# Fitting a nanobody to an aromatic and polar surface

How can a binder cover exposed aromatic rings while satisfying the charges and hydrogen-bonding groups between them? That was the problem posed by a site on a cyclophilin-like domain-containing protein, where strands rich in tyrosine, phenylalanine and tryptophan ran beside polar loops.

The target sequence: MSLALIINGTTLHVTLANNSSAEELKKKLSSGNVTINMKDYSNFEKVGDLGFSLPTNDEDIHTDFGDLILYEGHYFVIYYDKNHWNFTKIGKIQNISQNELKKLLGSGNVTVTLKLGSN

The starting nanobody: QLQLVETGGGLVKPGGSLRLSCVVSGFTIIDRIVAWVRQAPGKELEWVSSIYALNGATYYEDSVKGRFTISTDNAKNTLYLQMSSLKPEDTAVYYCARQSSNSFFLYNRFDHWGQGTQVTVSS

Predicted complex (target, then binder):
Amino acid sequence: MSLALIINGTTLHVTLANNSSAEELKKKLSSGNVTINMKDYSNFEKVGDLGFSLPTNDEDIHTDFGDLILYEGHYFVIYYDKNHWNFTKIGKIQNISQNELKKLLGSGNVTVTLKLGSN
Amino acid sequence: QLQLVETGGGLVKPGGSLRLSCVVSGFTIIDRIVAWVRQAPGKELEWVSSIYALNGATYYEDSVKGRFTISTDNAKNTLYLQMSSLKPEDTAVYYCARQSSNSFFLYNRFDHWGQGTQVTVSS
């Protein structure tokens, strides 16, 4: 199952993780799109509050560009460089390079929209 | 056992420079975000700068940008703060601290601290 992530008018395909966190996100999106105001932190992560909580499935994982992470049950994180921590994986952005993702996200705040992927 | 030990503080005239060092044991400095946090007399703790050596990311409080440089020597498991163009308002105890998590948006949440080193900037 997939989601769409919309950034500055560009629609990206997201392959969802197979866990309860991703399943509950899908349920939320069936009731409407979710728009997230995200801040940049040190040119490797964008972070925003979902506005609701999801169940967590934290694991010791190494992230890289395109990884979508749930942190502390309600922070949505887009990685565009490496990290390593106890995170819940939500999914991964497909078919994009690190440089393309950096350019699309920009250097500052960004507003993104999550929606179900068959649109 | 986790230890962070700061050295390099002292008395310096305005416009001067100092280099602070923090030797870390009990964890590998490249694996965690580490920071300098300062406390002026009678004031709250103020985050100064952080570094994540794994990906090279650095972050600075606005008042120190261009004057302070954070760095690591990963082989020596050591964190540095190069301070230049020092001002009287930089007077504080400077602490080396380990961030509780590996994300910069929680940069003021620390789980381990050094003992601190005094920096005094005065005529």

Every structure and binding outcome here came from computation, not measurement. Residues are numbered sequentially along each chain, without an antibody numbering scheme.

The nanobody initially approached the site mainly through its CDR2 and CDR3 loops. Each design was made from the best one so far, called the parent sequence.

## 1. R32Q/N102D

Binder residues R32 and N102 both rested against the target's W85. N102 also hydrogen-bonded through its backbone to target N83, and to the backbone of target H84. Changing them to glutamine and aspartate was predicted to impair binding. The model could not place this design reliably, and neither edit could be blamed alone.

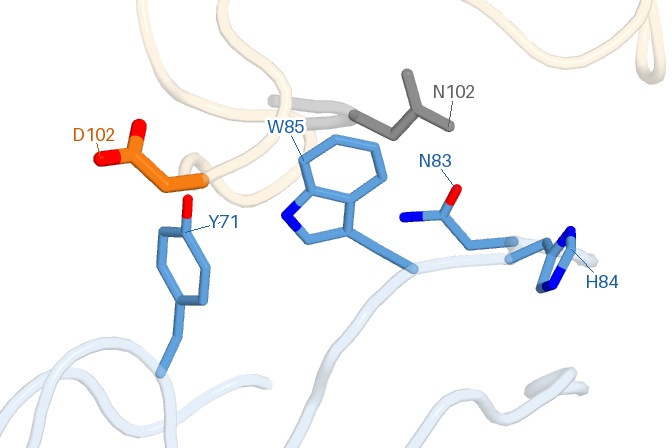
N102D overlaid on the parent's pose, with the old side chain gray, the new one orange, and target residues Y71, N83, H84 and W85 blue. These views use one predicted model apiece and draw its polar contacts as dashes; only those that persist from model to model count as bonds in the text.

## 2. Y52G/N102L

Glycine replaced the binder's Y52, which lay against target F44 and hydrogen-bonded to N83, while leucine replaced N102 beside target N83, H84 and W85. The result was a predicted loss. No dependable pose emerged. Stripping away a ring, removing a polar amide, or both could have been responsible.

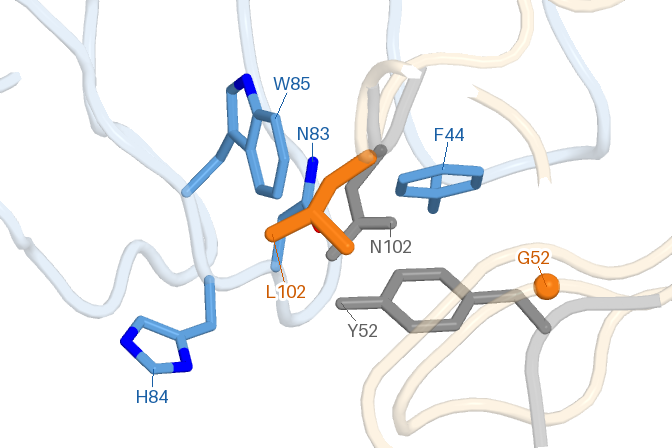
Y52G/N102L overlaid on the parent's pose, with target F44, N83, H84 and W85.

## 3. N55R/F105L

The binder's N55 hydrogen-bonded to the backbone of target K82, and its F105 sat among target Y41, V47, Y71 and Y75. With arginine and leucine in their places, the design was less likely to bind, by the model. Its placement was uncertain. Leucine may have filled the aromatic patch less well, although the long, charged arginine was an equally possible cause.

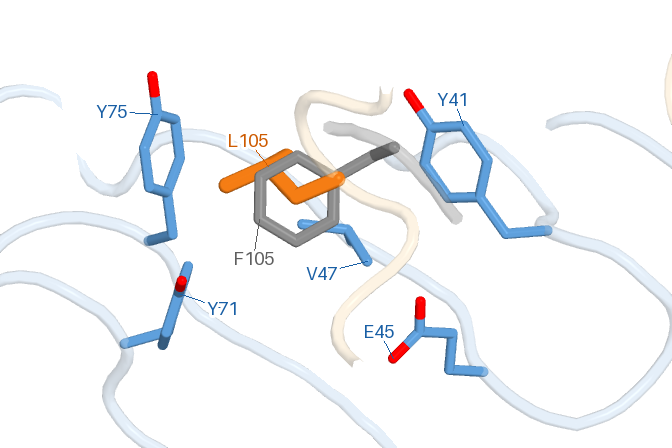
F105L among target Y41, E45, V47, Y71 and Y75.

## 4. R109N

In CDR3, R109 formed a salt bridge with the target's E72. Substituting the shorter, neutral asparagine left predicted binding essentially unchanged, and the parent sequence was kept. N109 made no lasting contact with the target. The bridge therefore seemed to contribute little, as often happens when water competes for surface charges.

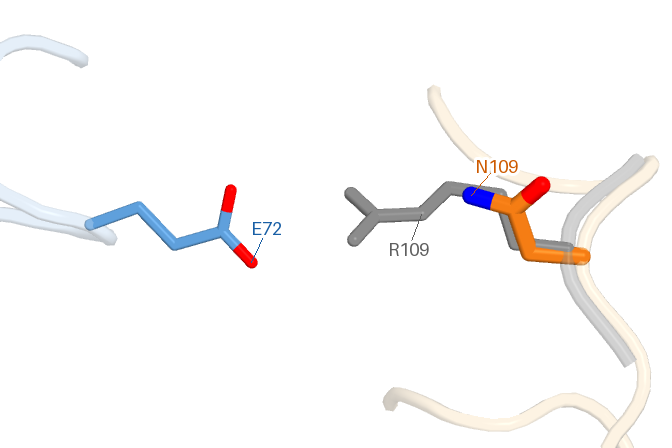
R109N and target E72.

## 5. N102D

This edit alone turned the binder's amide beside target N83, H84 and W85 into a carboxylate of similar shape. It was predicted to weaken binding, and no trustworthy pose remained. Aspartate's side chain cannot donate a hydrogen bond as asparagine's can, so it may have left a negative charge facing the backbone carbonyl of target H84. R32Q was thus not needed to explain the first design's loss.

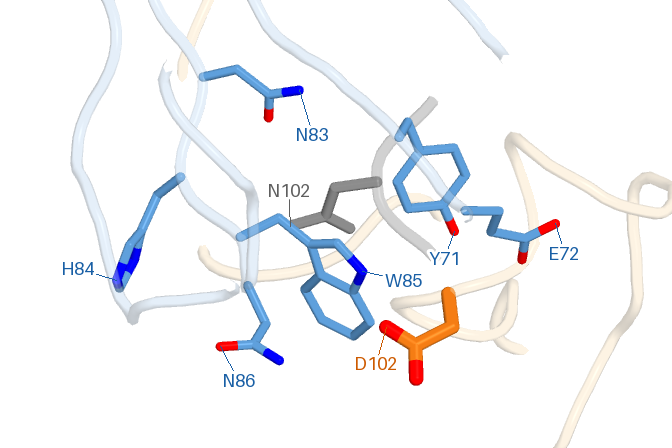
N102D overlaid on the parent's pose, with target Y71, E72, N83, H84, W85 and N86.

## 6. N55L/N102Y

These binder asparagines both bonded to the target's backbone, N55 at K82 and N102 at H84. Exchanging them for leucine and tyrosine brought a predicted loss. The model found no convincing arrangement, plausibly because the replacements could not reproduce those short polar links. Their separate effects remained unknown.

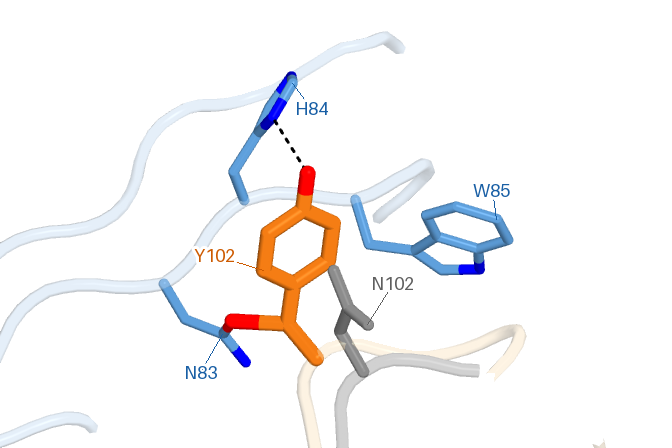
N102Y beside target N83, H84 and W85.

## 7. Y59H

The binder's Y59, in CDR2, only grazed the target's S42. Histidine there made no appreciable difference to predicted binding and was not carried forward. H59 brushed the same serine, while binder S101 lost its hydrogen bond to target Y71. Apparently a smaller ring sufficed here, and that bond was dispensable.

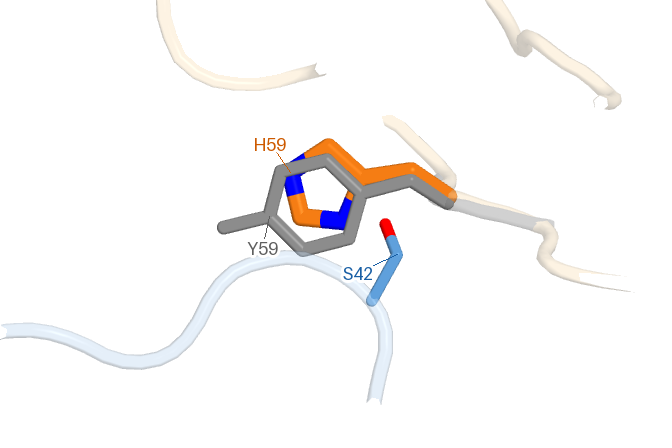
Y59H near target S42.

## 8. A57T/N102L

Threonine replaced the binder's A57, which touched target F44, and leucine replaced N102 along target N83, H84 and W85. By the model, this design was less likely to bind. Its contacts could not be assigned with confidence. Loss of the amide was again a reasonable explanation, though crowding by the branched threonine could have contributed.

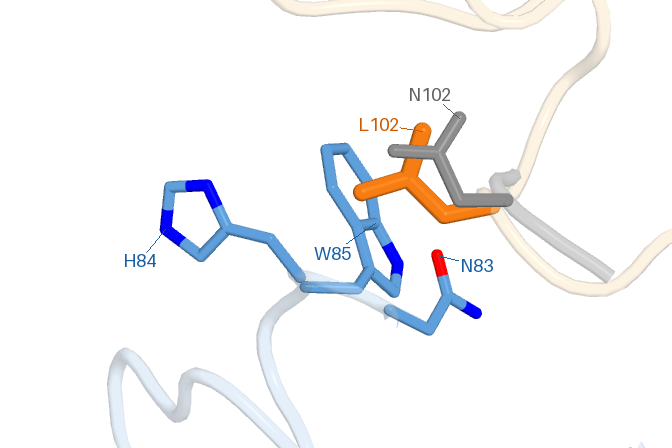
N102L with target N83, H84 and W85.

## 9. Y52N/S103L

The binder's Y52, against target F44 and N83, became asparagine, and S103, hydrogen-bonded to target E45, became leucine. Together they were predicted to improve binding greatly, and this design became the parent sequence.

N52 kept a hydrogen bond to target N83, while L103 settled against target Y71 and F87. Elsewhere, binder Y59 reached target Y41, and the backbone of binder F105 bonded to target E45. Target Y71 lost its bond to binder S101 and its contact with binder F105.

Leucine plausibly covered aromatic surface that serine could not, while the target's E45 still had a partner. Because the edits arrived together, however, neither earned sole credit.

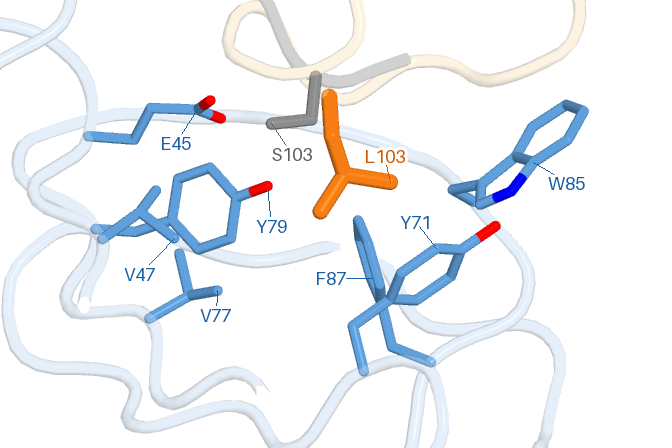
S103L amid target E45, V47, Y71, V77, Y79, W85 and F87.

## 10. N55S

In the new parent sequence, N55 touched target F44 and bonded to the backbone of target K82. Shortening it to serine was predicted to strengthen binding, so N55S joined Y52N/S103L in the parent sequence.

S55 now lay against target D81. Binder L54 gained contact with target K82, binder Y59 with target S42, and binder F105 with target Y71. The smaller side chain may have let the loops seat more closely, outweighing the lost hydrogen bond.

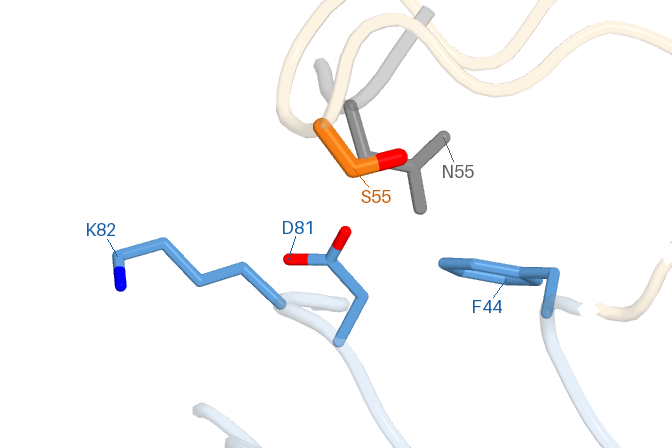
N55S with target F44, D81 and K82.

## 11. A57V/N102W

Both edits added bulk to the binder, at A57 against target F44 and at N102 against target N83, H84 and W85. A large predicted loss followed, with no reliable pose. Tryptophan probably fitted poorly where a compact amide had bonded to the backbone, but valine's share could not be separated.

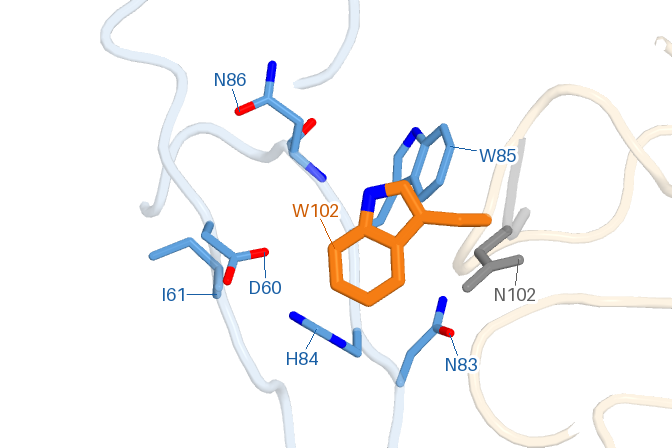
N102W overlaid on the parent's pose, with target D60, I61, N83, H84, W85 and N86.

## 12. Q99N/L106P

Within CDR3, Q99 had no persistent target contact, whereas L106 leaned on the target's Y71. Asparagine and proline at these positions made the design much less likely to bind, by the model.

Neither new residue held a contact with the target. Binder L103 shifted from target F87 to V77, and the backbone bonds from binder T58 and F105 to target S42 and E45 disappeared. Binder A57 reached target N43 and binder S101 bonded to target Y71, evidently without compensating. Proline may have distorted the loop, though Q99N could also have altered its internal support.

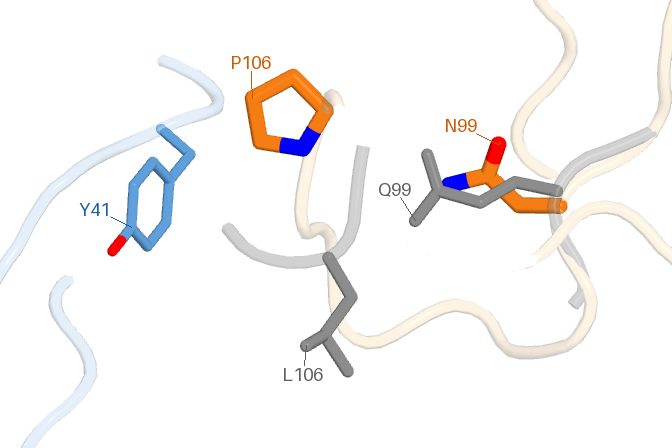
Q99N/L106P near target Y41, with the parent binder overlaid on the new pose.

## 13. L54Y

The binder's L54 rested on target K82 and N83. With tyrosine there, predicted binding stayed about level, and the parent sequence was retained. Y54 kept those neighbours and reached target H84, but binder S55 lost touch with target D81. The changes may simply have offset each other.

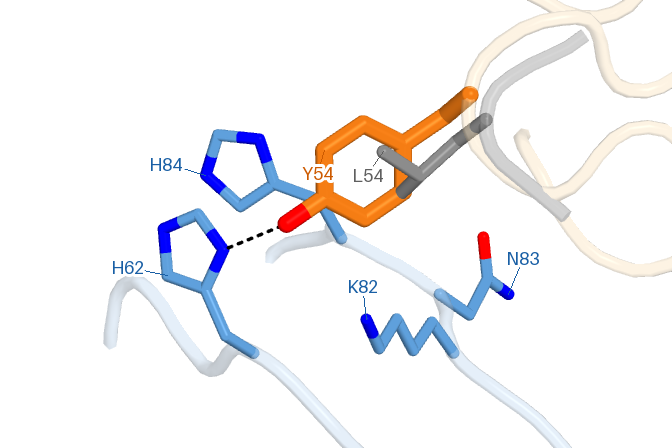
L54Y beside target H62, K82, N83 and H84.

## 14. S101K/F104D

Lysine replaced the binder's S101, next to target W85. Aspartate replaced F104, which covered target S42 and F44 and bonded through its backbone to target E45. The pair was predicted to impair binding severely, and the model settled on no clear complex. Exchanging a ring for an acid near a glutamate was a plausible cause, as was crowding by lysine.

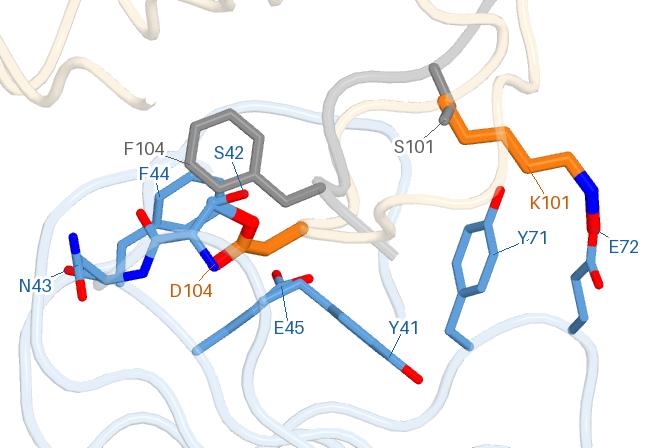
S101K/F104D with target Y41, S42, N43, F44, E45, Y71 and E72.

## 15. L106F

This edit enlarged the binder's leucine against target Y71 into an aromatic ring. It was predicted to weaken binding sharply.

F106 touched target Y71 and Y75, and binder F105 and Y107 reached target K39 and Y41, respectively. In CDR2, however, L54 and S55 lost target K82 and D81, and T58 lost its backbone bond to target S42. The ring may have tilted the nanobody, adding CDR3 contacts at CDR2's expense.

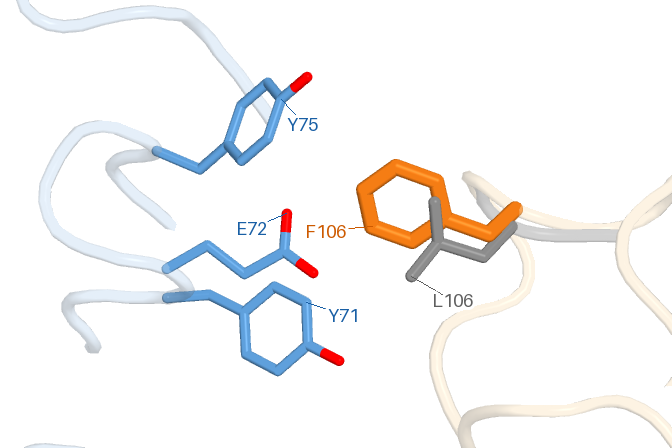
L106F beside target Y71, E72 and Y75.

## 16. Y59V

The binder's Y59 by now lay against target Y41 and S42. Replacing it with valine produced a predicted loss. V59 only skimmed target S42, and binder F105 lost target Y71, although binder S55 gained target F44. Valine was probably too short to stand in for the ring.

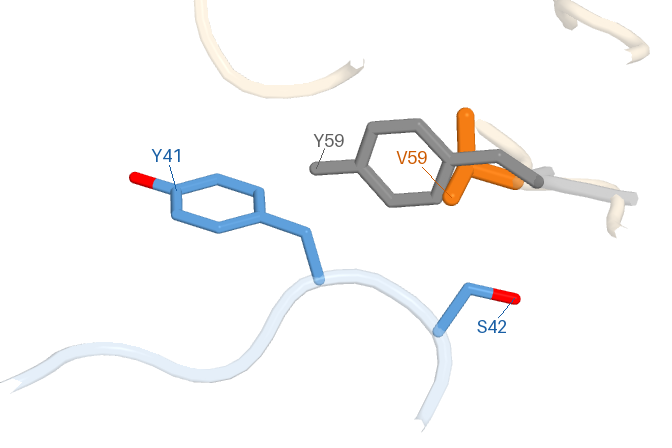
Y59V near target Y41 and S42.

## 17. N52D/N102H

The binder's N52 hydrogen-bonded to target N83, and its N102 engaged target N83, H84 and W85. With aspartate and histidine there, the design was far less likely to bind, by the model. No credible pose was available to explain why. An added charge, a bulkier ring, or both may have disrupted the hydrogen bonding along this strand.

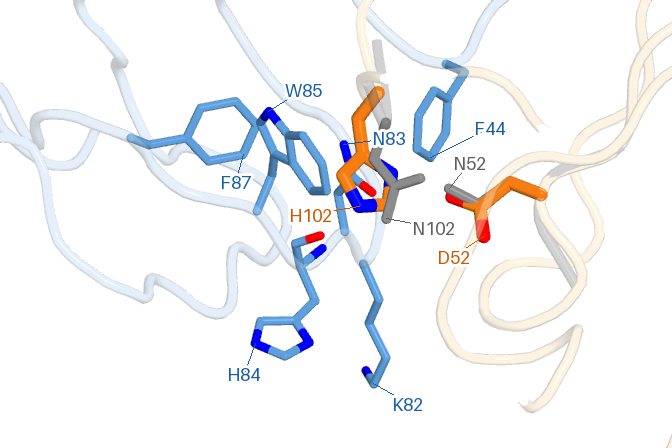
N52D/N102H overlaid on the parent's pose, with target F44, K82, N83, H84, W85 and F87.

## What this target asked of a binder

The best design overall was design 10, carrying Y52N/N55S/S103L. It represented a large predicted gain over the start, and its interface was modelled with confidence.

Its sequence: QLQLVETGGGLVKPGGSLRLSCVVSGFTIIDRIVAWVRQAPGKELEWVSSINALSGATYYEDSVKGRFTISTDNAKNTLYLQMSSLKPEDTAVYYCARQSSNLFFLYNRFDHWGQGTQVTVSS

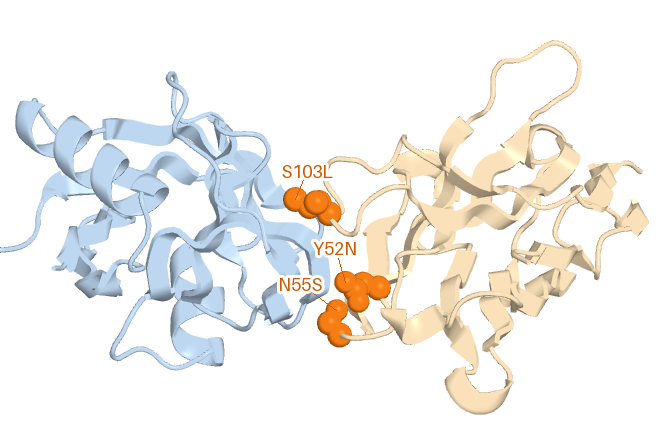
The whole final complex, with the target pale blue, the binder pale orange, and the Y52N/N55S/S103L side chains as orange spheres.

The predictions favored a hydrophobic stretch in CDR3: L103 against target Y71 and F87, F104 against target F44, F105 among target Y41, V47, Y71 and Y75, and L106 against target Y71. The backbone of that stretch supplied hydrogen bonds to target E45. Beside it, they favored asparagine at binder position 102, facing target N83, H84 and W85. Every design that replaced it fared worse, although only aspartate was tested alone.

In CDR2, the predictions favored a small serine at 55 and a ring at 59. The best design also had asparagine at 52 bonding to target N83, alanine at 57 against target F44, and a backbone bond from T58 to target S42. The side-chain preferences at binder positions 52, 57, 103, 104 and 105 rested on paired edits and were therefore less certain. Binder position 54 tolerated tyrosine, and the salt bridge from R109 appeared optional.

The predictions argued against aspartate at binder position 102, phenylalanine at 106 and valine at 59, and more tentatively against proline at 106 or new charges at 52, 101 and 104. Overall, they favored covering the target's aromatic surface with side chains sized to keep both loops seated and their backbones hydrogen-bonded to the target.